# Mutating a nanobody against a VapC toxin

The binder covers a patch of helices and neighbouring loops on a type II toxin-antitoxin system VapC family toxin from Nakamurella aerolata. This surface mixes small side chains with acidic and basic ones.

Target sequence: MVYLIGGAHPNRQRSQIVLDELVLADTPLATDAEVFQEILHRYGAIDRPDAVQPAFATLEGLVDEVFPIGMTEVRAAKNMMVEGRRVGARAALHVASMRTNDVHRIFTFDRGFDRFLDLDRIA

Starting nanobody: QVQLVESGGGLVQPGGSLRLSCAASRSVEDILLMGWYRQAPGKERESVASHNYRGSTNYADSVKGRFTISRDNAKNTVYLQMNSLKPEDTAVYYCTTWDDMAERRSWGQGTQVTVSS

Modelled complex:
């Protein structure tokens, strides 16, 4: 199973190549509710609420699982941030959700995930 | 630092049952995922079962239908109920979790389970 997160894709062609390979191999794909909140925040911030529904539909159609985010994940994220780790809040939430669901592989161009020894980043 | 203490191992006849316990130094409600691994002599440590805080469970194929992982939040304890035990289940059983503060996996001391006539 490979975890997908949202955010900027500095190379759309590379992103599509990796996603196509994962789909061709029948690799289960997962994401979490924080990715959907990021979609809401992004398109709200640039005054494009019309783009929200297409973005939701695309991601929901792509993944096999969408994991919930609860206070237990938020507390785990807080622990990661408070212990002097230089990790952003959203990354910490995604990592907490991955750990809750025993997912170890993540597709992202964000090298900040390389600091987590239990994860394998695909890019 | 999450500290884990296992108990409940012992010697049992084939077809028997044992219940392993794992007491955690942190509330099990705050632990995202807890698991049991085992290591037989001369073999690598292998995953047996896991239980996340939402109640989702996973089992190794070799133990499905015989083993049940559960938790008791009031006692801060996770259990492994092992039924229909076979000689192949003989191993040291370890409780484990990822320690998000230490960024490493925490392990208990292990408890010996021996299944023999």
């Amino acid at each position: 199973m490979v975890y997908l997160i949202g955010g900027a894709h500095p190379n759309r062609q590379r992103s599509q190549i990796v996603l196509d390979e994962l789909v061709l191999a029948d690799t289960p794909l997962a994401t979490d509710a924080e990715v959907f909140q990021e979609i809401l925040h992004r398109y709200g911030a640039i005054d494009r609420p019309d783009a929200v529904q297409p973005a939701f539909a695309t991601l929901e159609g792509l993944v096999d699982e969408v994991f919930p985010i609860g206070m237990t994940e938020v507390r785990a994220a807080k622990n990661m941030m408070v212990e002097g780790r230089r990790v952003g809040a959203r990354a910490a939430l995604h990592v907490a959700s991955m750990r809750t669901n025993d997912v170890h592989r993540i597709f992202t161009f964000d090298r900040g995930f390389d600091r987590f020894l239990d994860l394998d980043r695909i890019a | 630092q999450v500290q884990l203490v296992e108990s409940g191992g012992g010697l049992v006849q084939p077809g028997g049952s044992l219940r392993l316990s794992c007491a955690a130094s942190r509330s099990v409600e705050d632990i995202l995922l807890m698991g049991w691994y085992r290591q037989a002599p001369g073999k690598e440590r292998e995953s047996v079962a896991s239980h996340n805080y939402r109640g989702s469970t996973n089992y190794a194929d070799s133990v499905k239908g015989r083993f049940t992982i559960s938790r008791d939040n009031a006692k801060n304890t996770v259990y492994l109920q092992m039924n229909s035990l076979k000689p192949e289940d003989t191993a040291v059983y370890y409780c484990t979790t990822w320690d998000d503060m230490a960024e490493r996996r925490s392990w208990g001391q292990g408890t010996q389970v021996t299944v023999s006539s």

Numbering runs sequentially along each chain, without an antibody numbering scheme. All structures and effects on binding here are computed estimates, and none is measured. Each step mutates the binder, starting from the best design so far.

## Arg54 to Ser and Ala102 to Gly

Should Arg54 to Ser with Ala102 to Gly bind worse than the starting design? Yes, the prediction is far worse.

In CDR2, Arg54 rests on the target's Pro68 and forms a salt bridge with its Glu73, while Ala102 in CDR3 only grazes the target's Arg85. The variant has no reliable placement. Losing the bridge is a plausible cause, though glycine may also loosen CDR3.

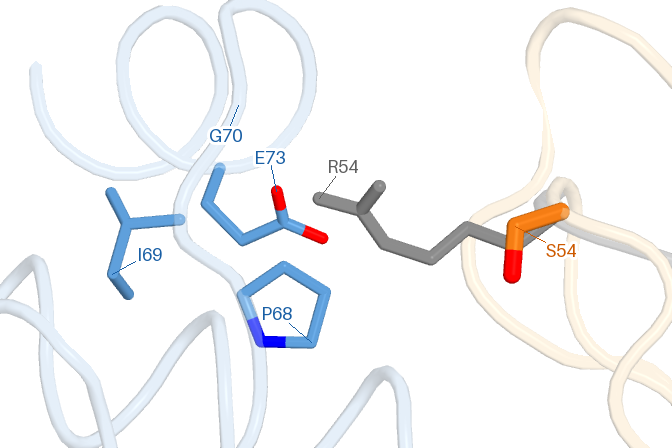
Arg54 to Ser, with the old side chain gray, the new one orange and the target's Pro68, Ile69, Gly70 and Glu73 blue. Only one of the repeated predictions is pictured each time, with dashes for its possible hydrogen bonds; only those that persist from model to model count as bonds in the text.

## Leu32 to Arg and Tyr53 to Val

Do Leu32 to Arg and Tyr53 to Val weaken or strengthen the association? They are predicted to weaken it greatly.

Leu32 in CDR1 nestles among the target's Thr72, Glu73, Ala76, Ala96, Arg99 and Thr100. Tyr53 in CDR2 lies against both threonines and hydrogen-bonds to Glu73. Valine cannot make that bond, and arginine probably suits the partly nonpolar hollow poorly. No clear binding mode remains.

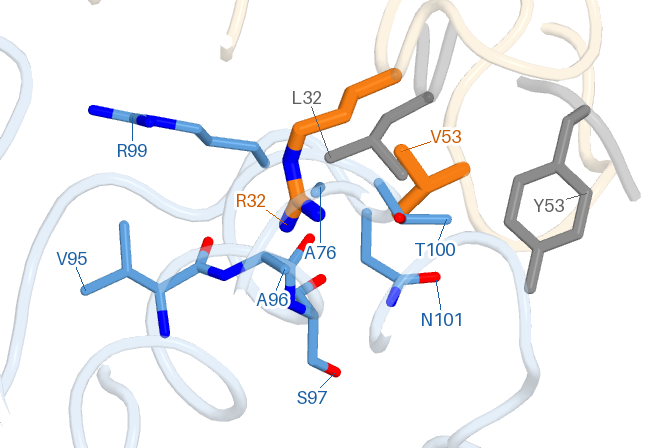
Leu32 to Arg and Tyr53 to Val, overlaid on the earlier pose near the target's Ala76, Ala96, Arg99 and Thr100.

## Leu33 to Trp and Ala102 to Asp

Is the nanobody a worse binder after Leu33 to Trp and Ala102 to Asp? Yes, it is expected to bind worse.

Leu33 in CDR1 leans on the target's Asp102. Tryptophan may be too bulky there, and the new CDR3 aspartate adds charge beside the binder's Glu103. The variant's position is too uncertain to tell which matters.

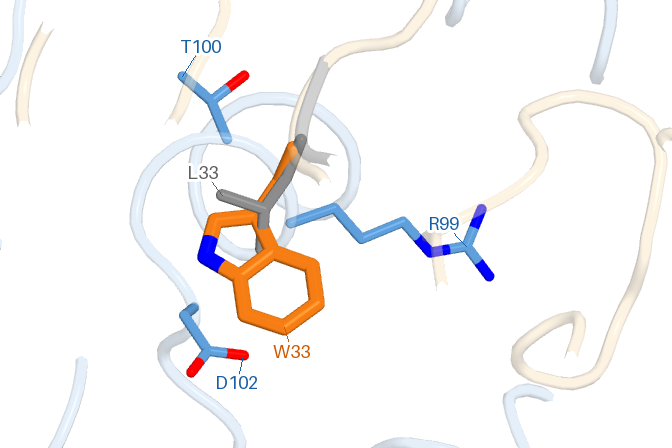
Leu33 to Trp beside the target's Arg99, Thr100 and Asp102.

## Asp100 to Trp and Met101 to Tyr

With Asp100 to Trp and Met101 to Tyr, is predicted binding increased, decreased or unchanged? It is sharply decreased.

In CDR3, Asp100 touches the target's Ala76, while Met101 meets its Asn79 and makes a backbone hydrogen bond to its Arg85. The variant does not dock convincingly, perhaps because large rings crowd this helix face.

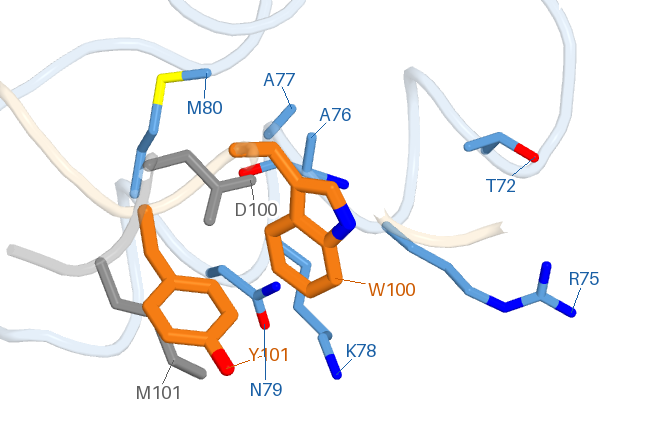
Asp100 to Trp and Met101 to Tyr, overlaid on the earlier pose near the target's Ala76, Asn79 and Met80.

## Leu33 to Glu and Glu103 to Gly

Should we expect worse binding from Leu33 to Glu with Glu103 to Gly? Yes, much worse.

Glu103 in CDR3 forms a salt bridge with the target's Arg99 and touches its Arg85 and Phe116, though it also sits near the target's like-charged Asp118. Glycine removes that side chain, while Glu33 would face the target's acidic Asp102. Either could explain why no dependable pose emerges.

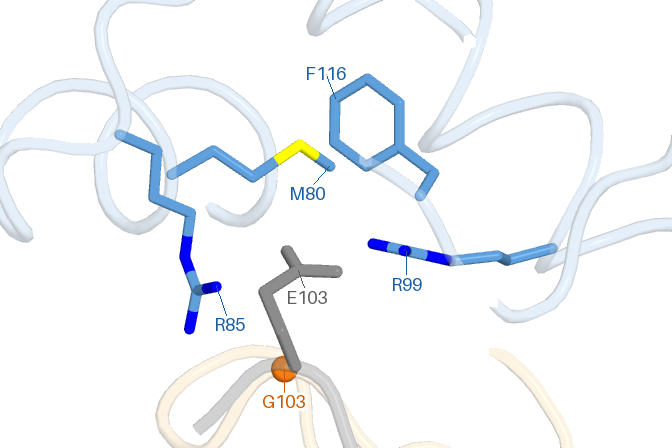
Glu103 to Gly near the target's Met80, Arg85, Arg99 and Phe116.

## Asp30 to Glu and Leu33 to Tyr

Do Asp30 to Glu and Leu33 to Tyr loosen or tighten the association? They are predicted to loosen it considerably.

Asp30 in CDR1 only brushes the target's Thr72 and Arg75, and glutamate keeps its charge. Suspicion therefore falls on the larger ring beside the target's Asp102, but the complex is too poorly defined to confirm this.

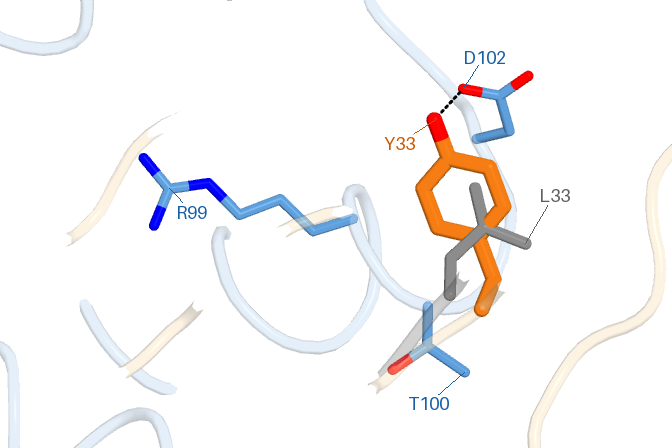
Leu33 to Tyr beside the target's Arg99, Thr100 and Asp102.

## Leu32 to Tyr and Arg54 to Ser

Is the binder worse after Leu32 to Tyr and Arg54 to Ser? Yes, it is predicted to bind worse.

Serine again cannot form the salt bridge to the target's Glu73, and tyrosine may overfill the hollow that Leu32 occupies. No trustworthy arrangement is found.

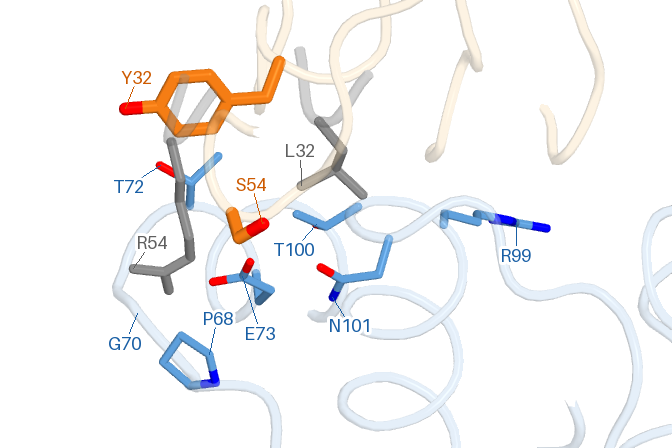
Leu32 to Tyr and Arg54 to Ser, overlaid on the earlier pose near the target's Pro68, Thr72, Glu73 and Thr100.

## Trp98 to Glu and Met101 to Gln

Do Trp98 to Glu and Met101 to Gln raise binding, lower it or leave it unchanged? They lower it in the prediction.

Trp98 in CDR3 lies against the target's Arg99 and Asp118. Glutamate might be repelled by Asp118, and glutamine gives up methionine's nonpolar character beside the target's Asn79. The variant settles into no clear pose.

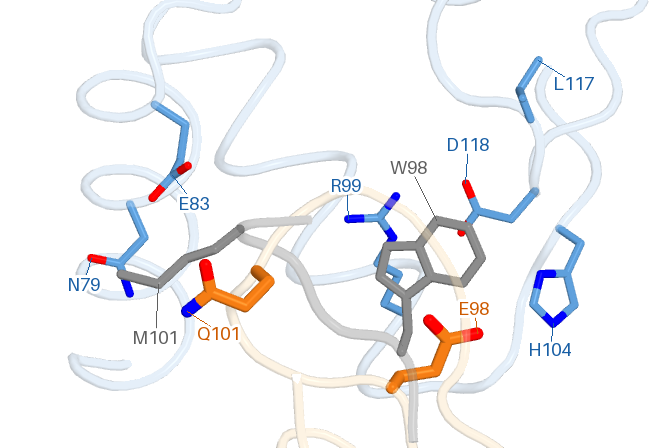
Trp98 to Glu and Met101 to Gln near the target's Asn79, Arg99 and Asp118.

## Leu33 to Pro and Asn52 to Lys

Should Leu33 to Pro with Asn52 to Lys bind worse than the best design so far? Yes, far worse by prediction.

Asn52 in CDR2 sits against the target's Thr100 and hydrogen-bonds to its backbone. Lysine is probably too long to copy this, and proline may distort CDR1 near the target's Asp102. The docking becomes unreliable.

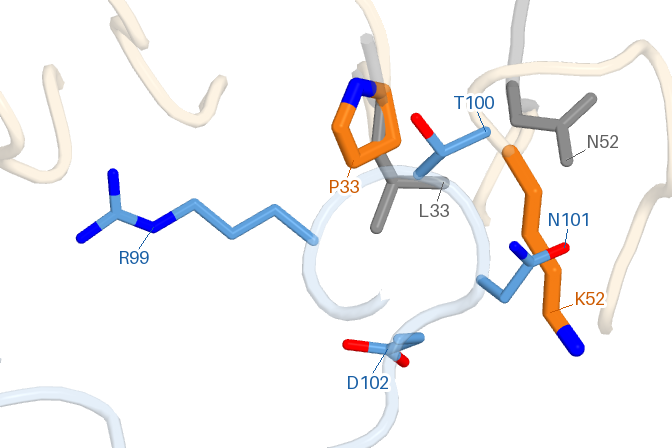
Asn52 to Lys and Leu33 to Pro, overlaid on the earlier pose near the target's Thr100, Asn101 and Asp102.

## Leu32 to Tyr and Tyr53 to Arg

Do Leu32 to Tyr and Tyr53 to Arg weaken or strengthen the association? They are expected to weaken it severely.

Arginine could in principle pair with the target's Glu73, but it lacks the ring that Tyr53 lays against the target's Thr72 and Thr100. Tyr32 may also crowd the same patch. No credible pose results.

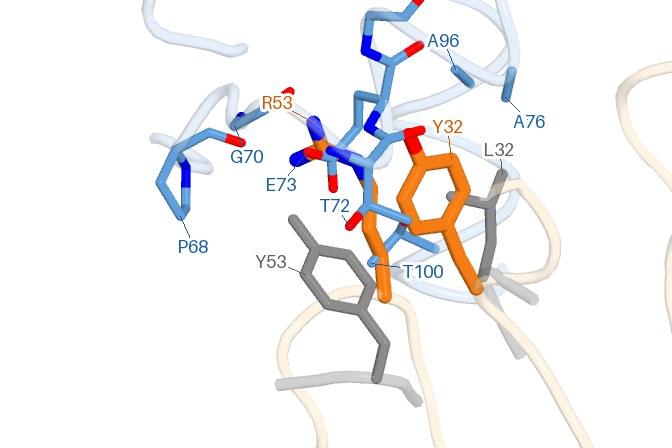
Leu32 to Tyr and Tyr53 to Arg, overlaid on the earlier pose near the target's Thr72, Glu73, Ala76 and Thr100.

## Arg104 to Asn and Arg105 to Lys

Is the nanobody a worse binder after Arg104 to Asn and Arg105 to Lys? No, it is predicted to bind better, and both mutations carry forward.

Neither CDR3 arginine has a steady contact. Asn104 has none either, and Lys105 only skims the target's His104, so the benefit is probably indirect. Binder Asn52 gains a hydrogen bond to the target's Asn101, and binder Asp100 a backbone bond to its Asn79. Meanwhile, binder Met101 loses its bond to Arg85, and binder Glu103 leaves Arg99 and Phe116 and nears the target's acidic Glu83.

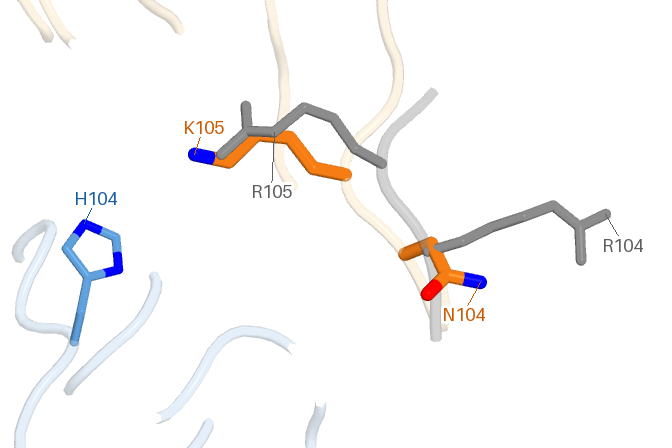
Arg104 to Asn and Arg105 to Lys, with the target's His104.

## Ser50 to Arg and Asn58 to Ile

With Ser50 to Arg and Asn58 to Ile, is predicted binding increased, decreased or unchanged? It is greatly decreased.

In CDR2, Ser50 hydrogen-bonds to the target's Asp102, and Asn58 lightly touches its Asn101 and Asp102. Arginine has the complementary charge but may lack room, while isoleucine offers no polar group. The binder's placement becomes uncertain.

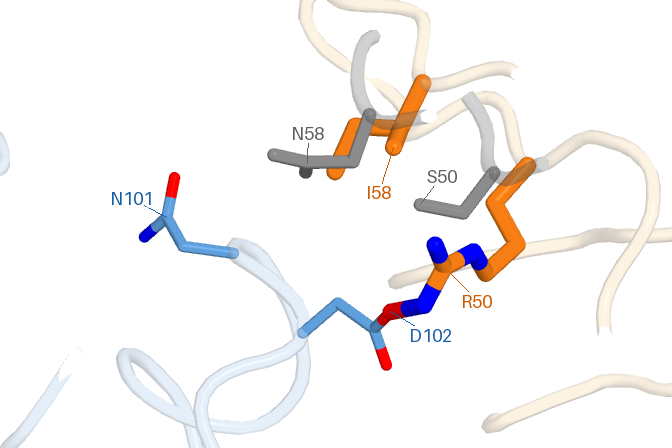
Ser50 to Arg and Asn58 to Ile beside the target's Asn101 and Asp102.

## Leu33 to Phe and Asp100 to Glu

Should Leu33 to Phe with Asp100 to Glu bind worse than the best design so far? Yes, it is modelled as worse.

Phe33 keeps leucine's contact with the target's Asp102, but Glu100 only grazes the target's Ala76 and Asn79, losing the backbone bond. Binder Leu32 shifts from Thr72, Ala76 and Ala96 onto Arg99. New links from binder Tyr37 and Lys105 to Asp102 apparently do not compensate.

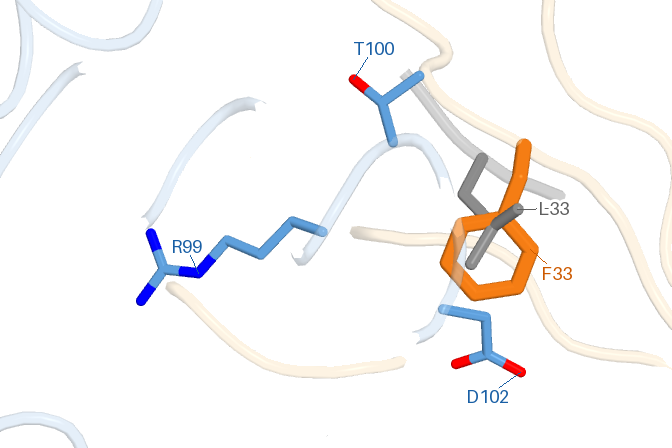
Leu33 to Phe beside the target's Arg99, Thr100 and Asp102.

## Leu33 to Phe and Trp98 to Arg

Do Leu33 to Phe and Trp98 to Arg loosen or tighten the association? They are predicted to loosen it greatly.

Phenylalanine adds bulk by the target's Asp102. Arginine replaces the ring lying against the target's Arg99 and Asp118, where it could meet both repulsion and attraction. Without a reliable pose, neither mutation can be singled out.

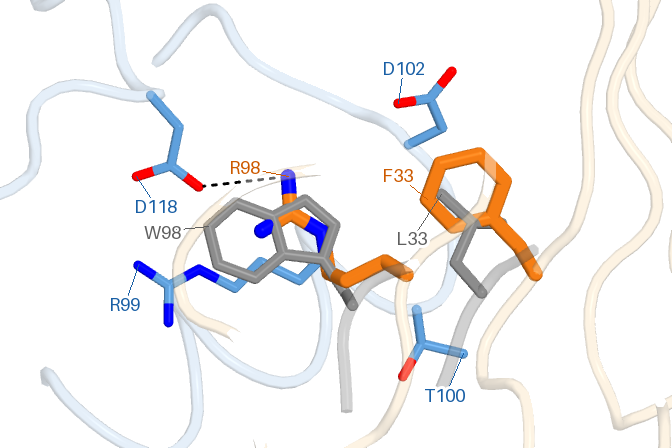
Trp98 to Arg and Leu33 to Phe near the target's Arg99, Asp102 and Asp118.

## Trp98 to Arg and Asp99 to Tyr

Is the binder worse after Trp98 to Arg and Asp99 to Tyr? No, it is expected to bind far better, and both mutations are kept.

Like tryptophan, Arg98 lies against the target's Arg99, despite their like charges, and it adds a salt bridge to the target's Asp118. Position 99 in CDR3 has no steady contact before or after, but tyrosine may reshape the loop. Framework Tyr37 gains hydrogen bonds to the target's Asp102 and His104, and binder Asp100 gains one to Asn79. Binder Leu32 leaves Thr72, Ala76 and Ala96.

Arg98 also appears in the previous step, so its value seems to depend on having Tyr99, keeping Leu33, or both.

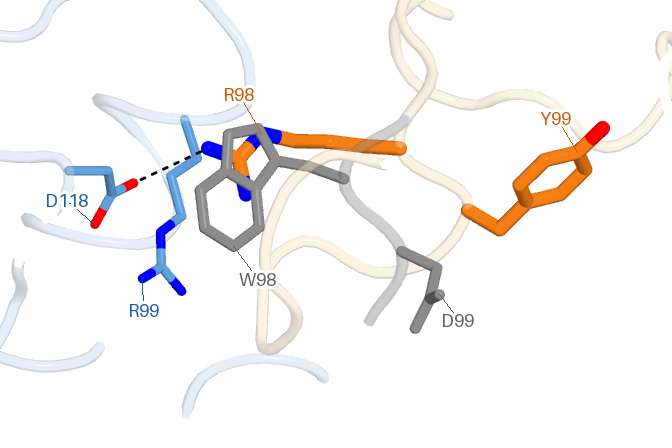
Trp98 to Arg and Asp99 to Tyr, with the target's Arg99 and Asp118.

## Ser50 to Lys and Arg54 to Thr

Do Ser50 to Lys and Arg54 to Thr raise binding, lower it or leave it unchanged? They lower it steeply in the prediction.

Ser50 now just brushes the target's Asp102, whereas lysine presses against it and hydrogen-bonds to the target's backbone at Asn101 and Asp102. Thr54, however, loses arginine's hold on the target's Pro68 and Glu73. That loss probably dominates, since every variant lacking Arg54 fares worse.

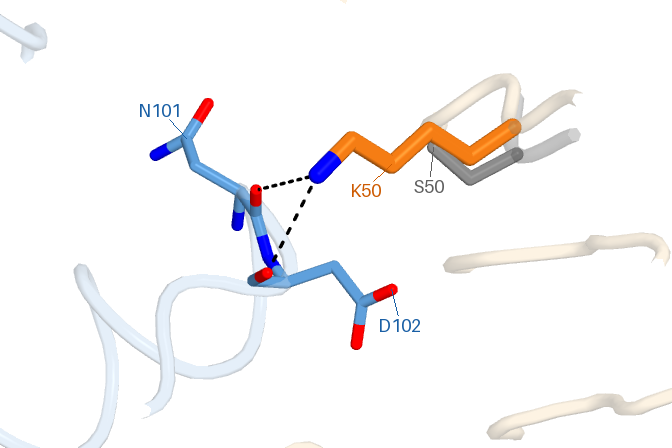
Ser50 to Lys beside the target's Asn101 and Asp102.

## Met101 to Pro and Ala102 to Gly

Should we expect worse binding from Met101 to Pro with Ala102 to Gly? Yes, much worse.

By now, binder Met101 rests on the target's Ala96, Arg99 and Thr100, and binder Ala102 on its Ala76 and Met80. Both make backbone hydrogen bonds to Arg99. Proline keeps its bond but shifts onto Thr72, Ala76 and Ala96, while glycine loses its bond and most of its packing. Binder Leu32 gains contact with Thr100, but Asn52 and Asp100 lose hydrogen bonds to Thr100 and Asn79. CDR3 probably fits the helices less snugly.

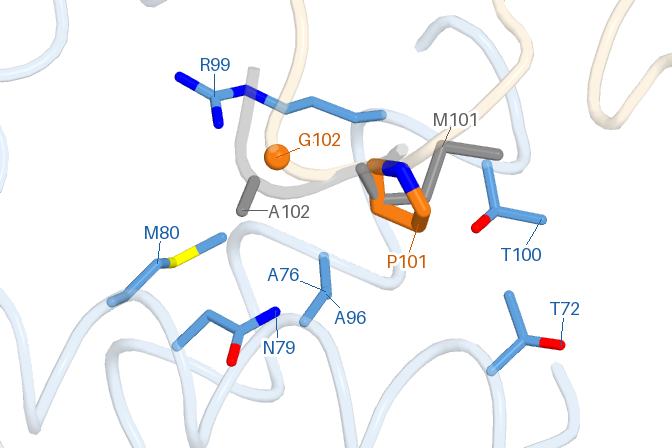
Met101 to Pro and Ala102 to Gly near the target's Ala76, Met80, Ala96, Arg99 and Thr100.

## What this target wants from a binder

The best design overall carries Trp98 to Arg, Asp99 to Tyr, Arg104 to Asn and Arg105 to Lys. It is predicted to bind far better than the start, with a confidently modelled interface.

Final nanobody: QVQLVESGGGLVQPGGSLRLSCAASRSVEDILLMGWYRQAPGKERESVASHNYRGSTNYADSVKGRFTISRDNAKNTVYLQMNSLKPEDTAVYYCTTRYDMAENKSWGQGTQVTVSS

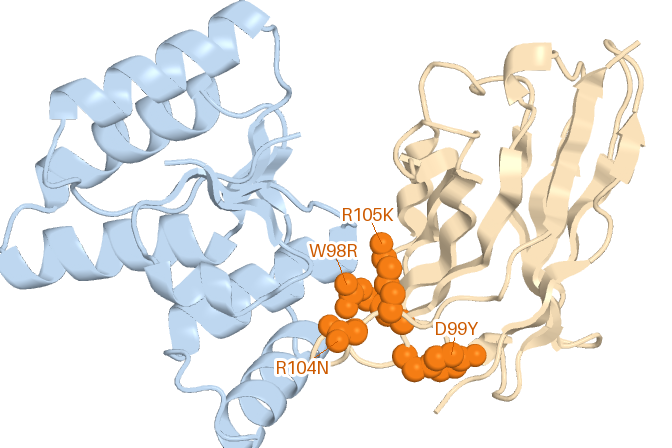
The whole final complex, with the target pale blue, the binder pale orange and side chains that differ from the start as orange spheres.

The predictions favor positive side chains that reach the target's acids: binder Arg54 to Glu73, Arg98 to Asp118 and Lys105 to Asp102. They also favor well-placed hydrogen bonds, from binder Tyr53 to Glu73, Asn52 to Thr100 and Asn101, Tyr37 to Asp102 and His104, and Asp100 to Asn79.

Modest nonpolar side chains suit the remaining contacts. Binder Met101 and Ala102 cover the helical patch around the target's Ala76, Met80, Ala96 and Thr100, and binder Leu33 rests on Asp102.

The predictions disfavor shortening binder Arg54, replacing Leu33 or Tyr53, putting long basic residues at position 50, and placing rings, proline or glycine in the 100 to 102 stretch of CDR3. Because every step changes a pair of residues, these preferences remain inferences.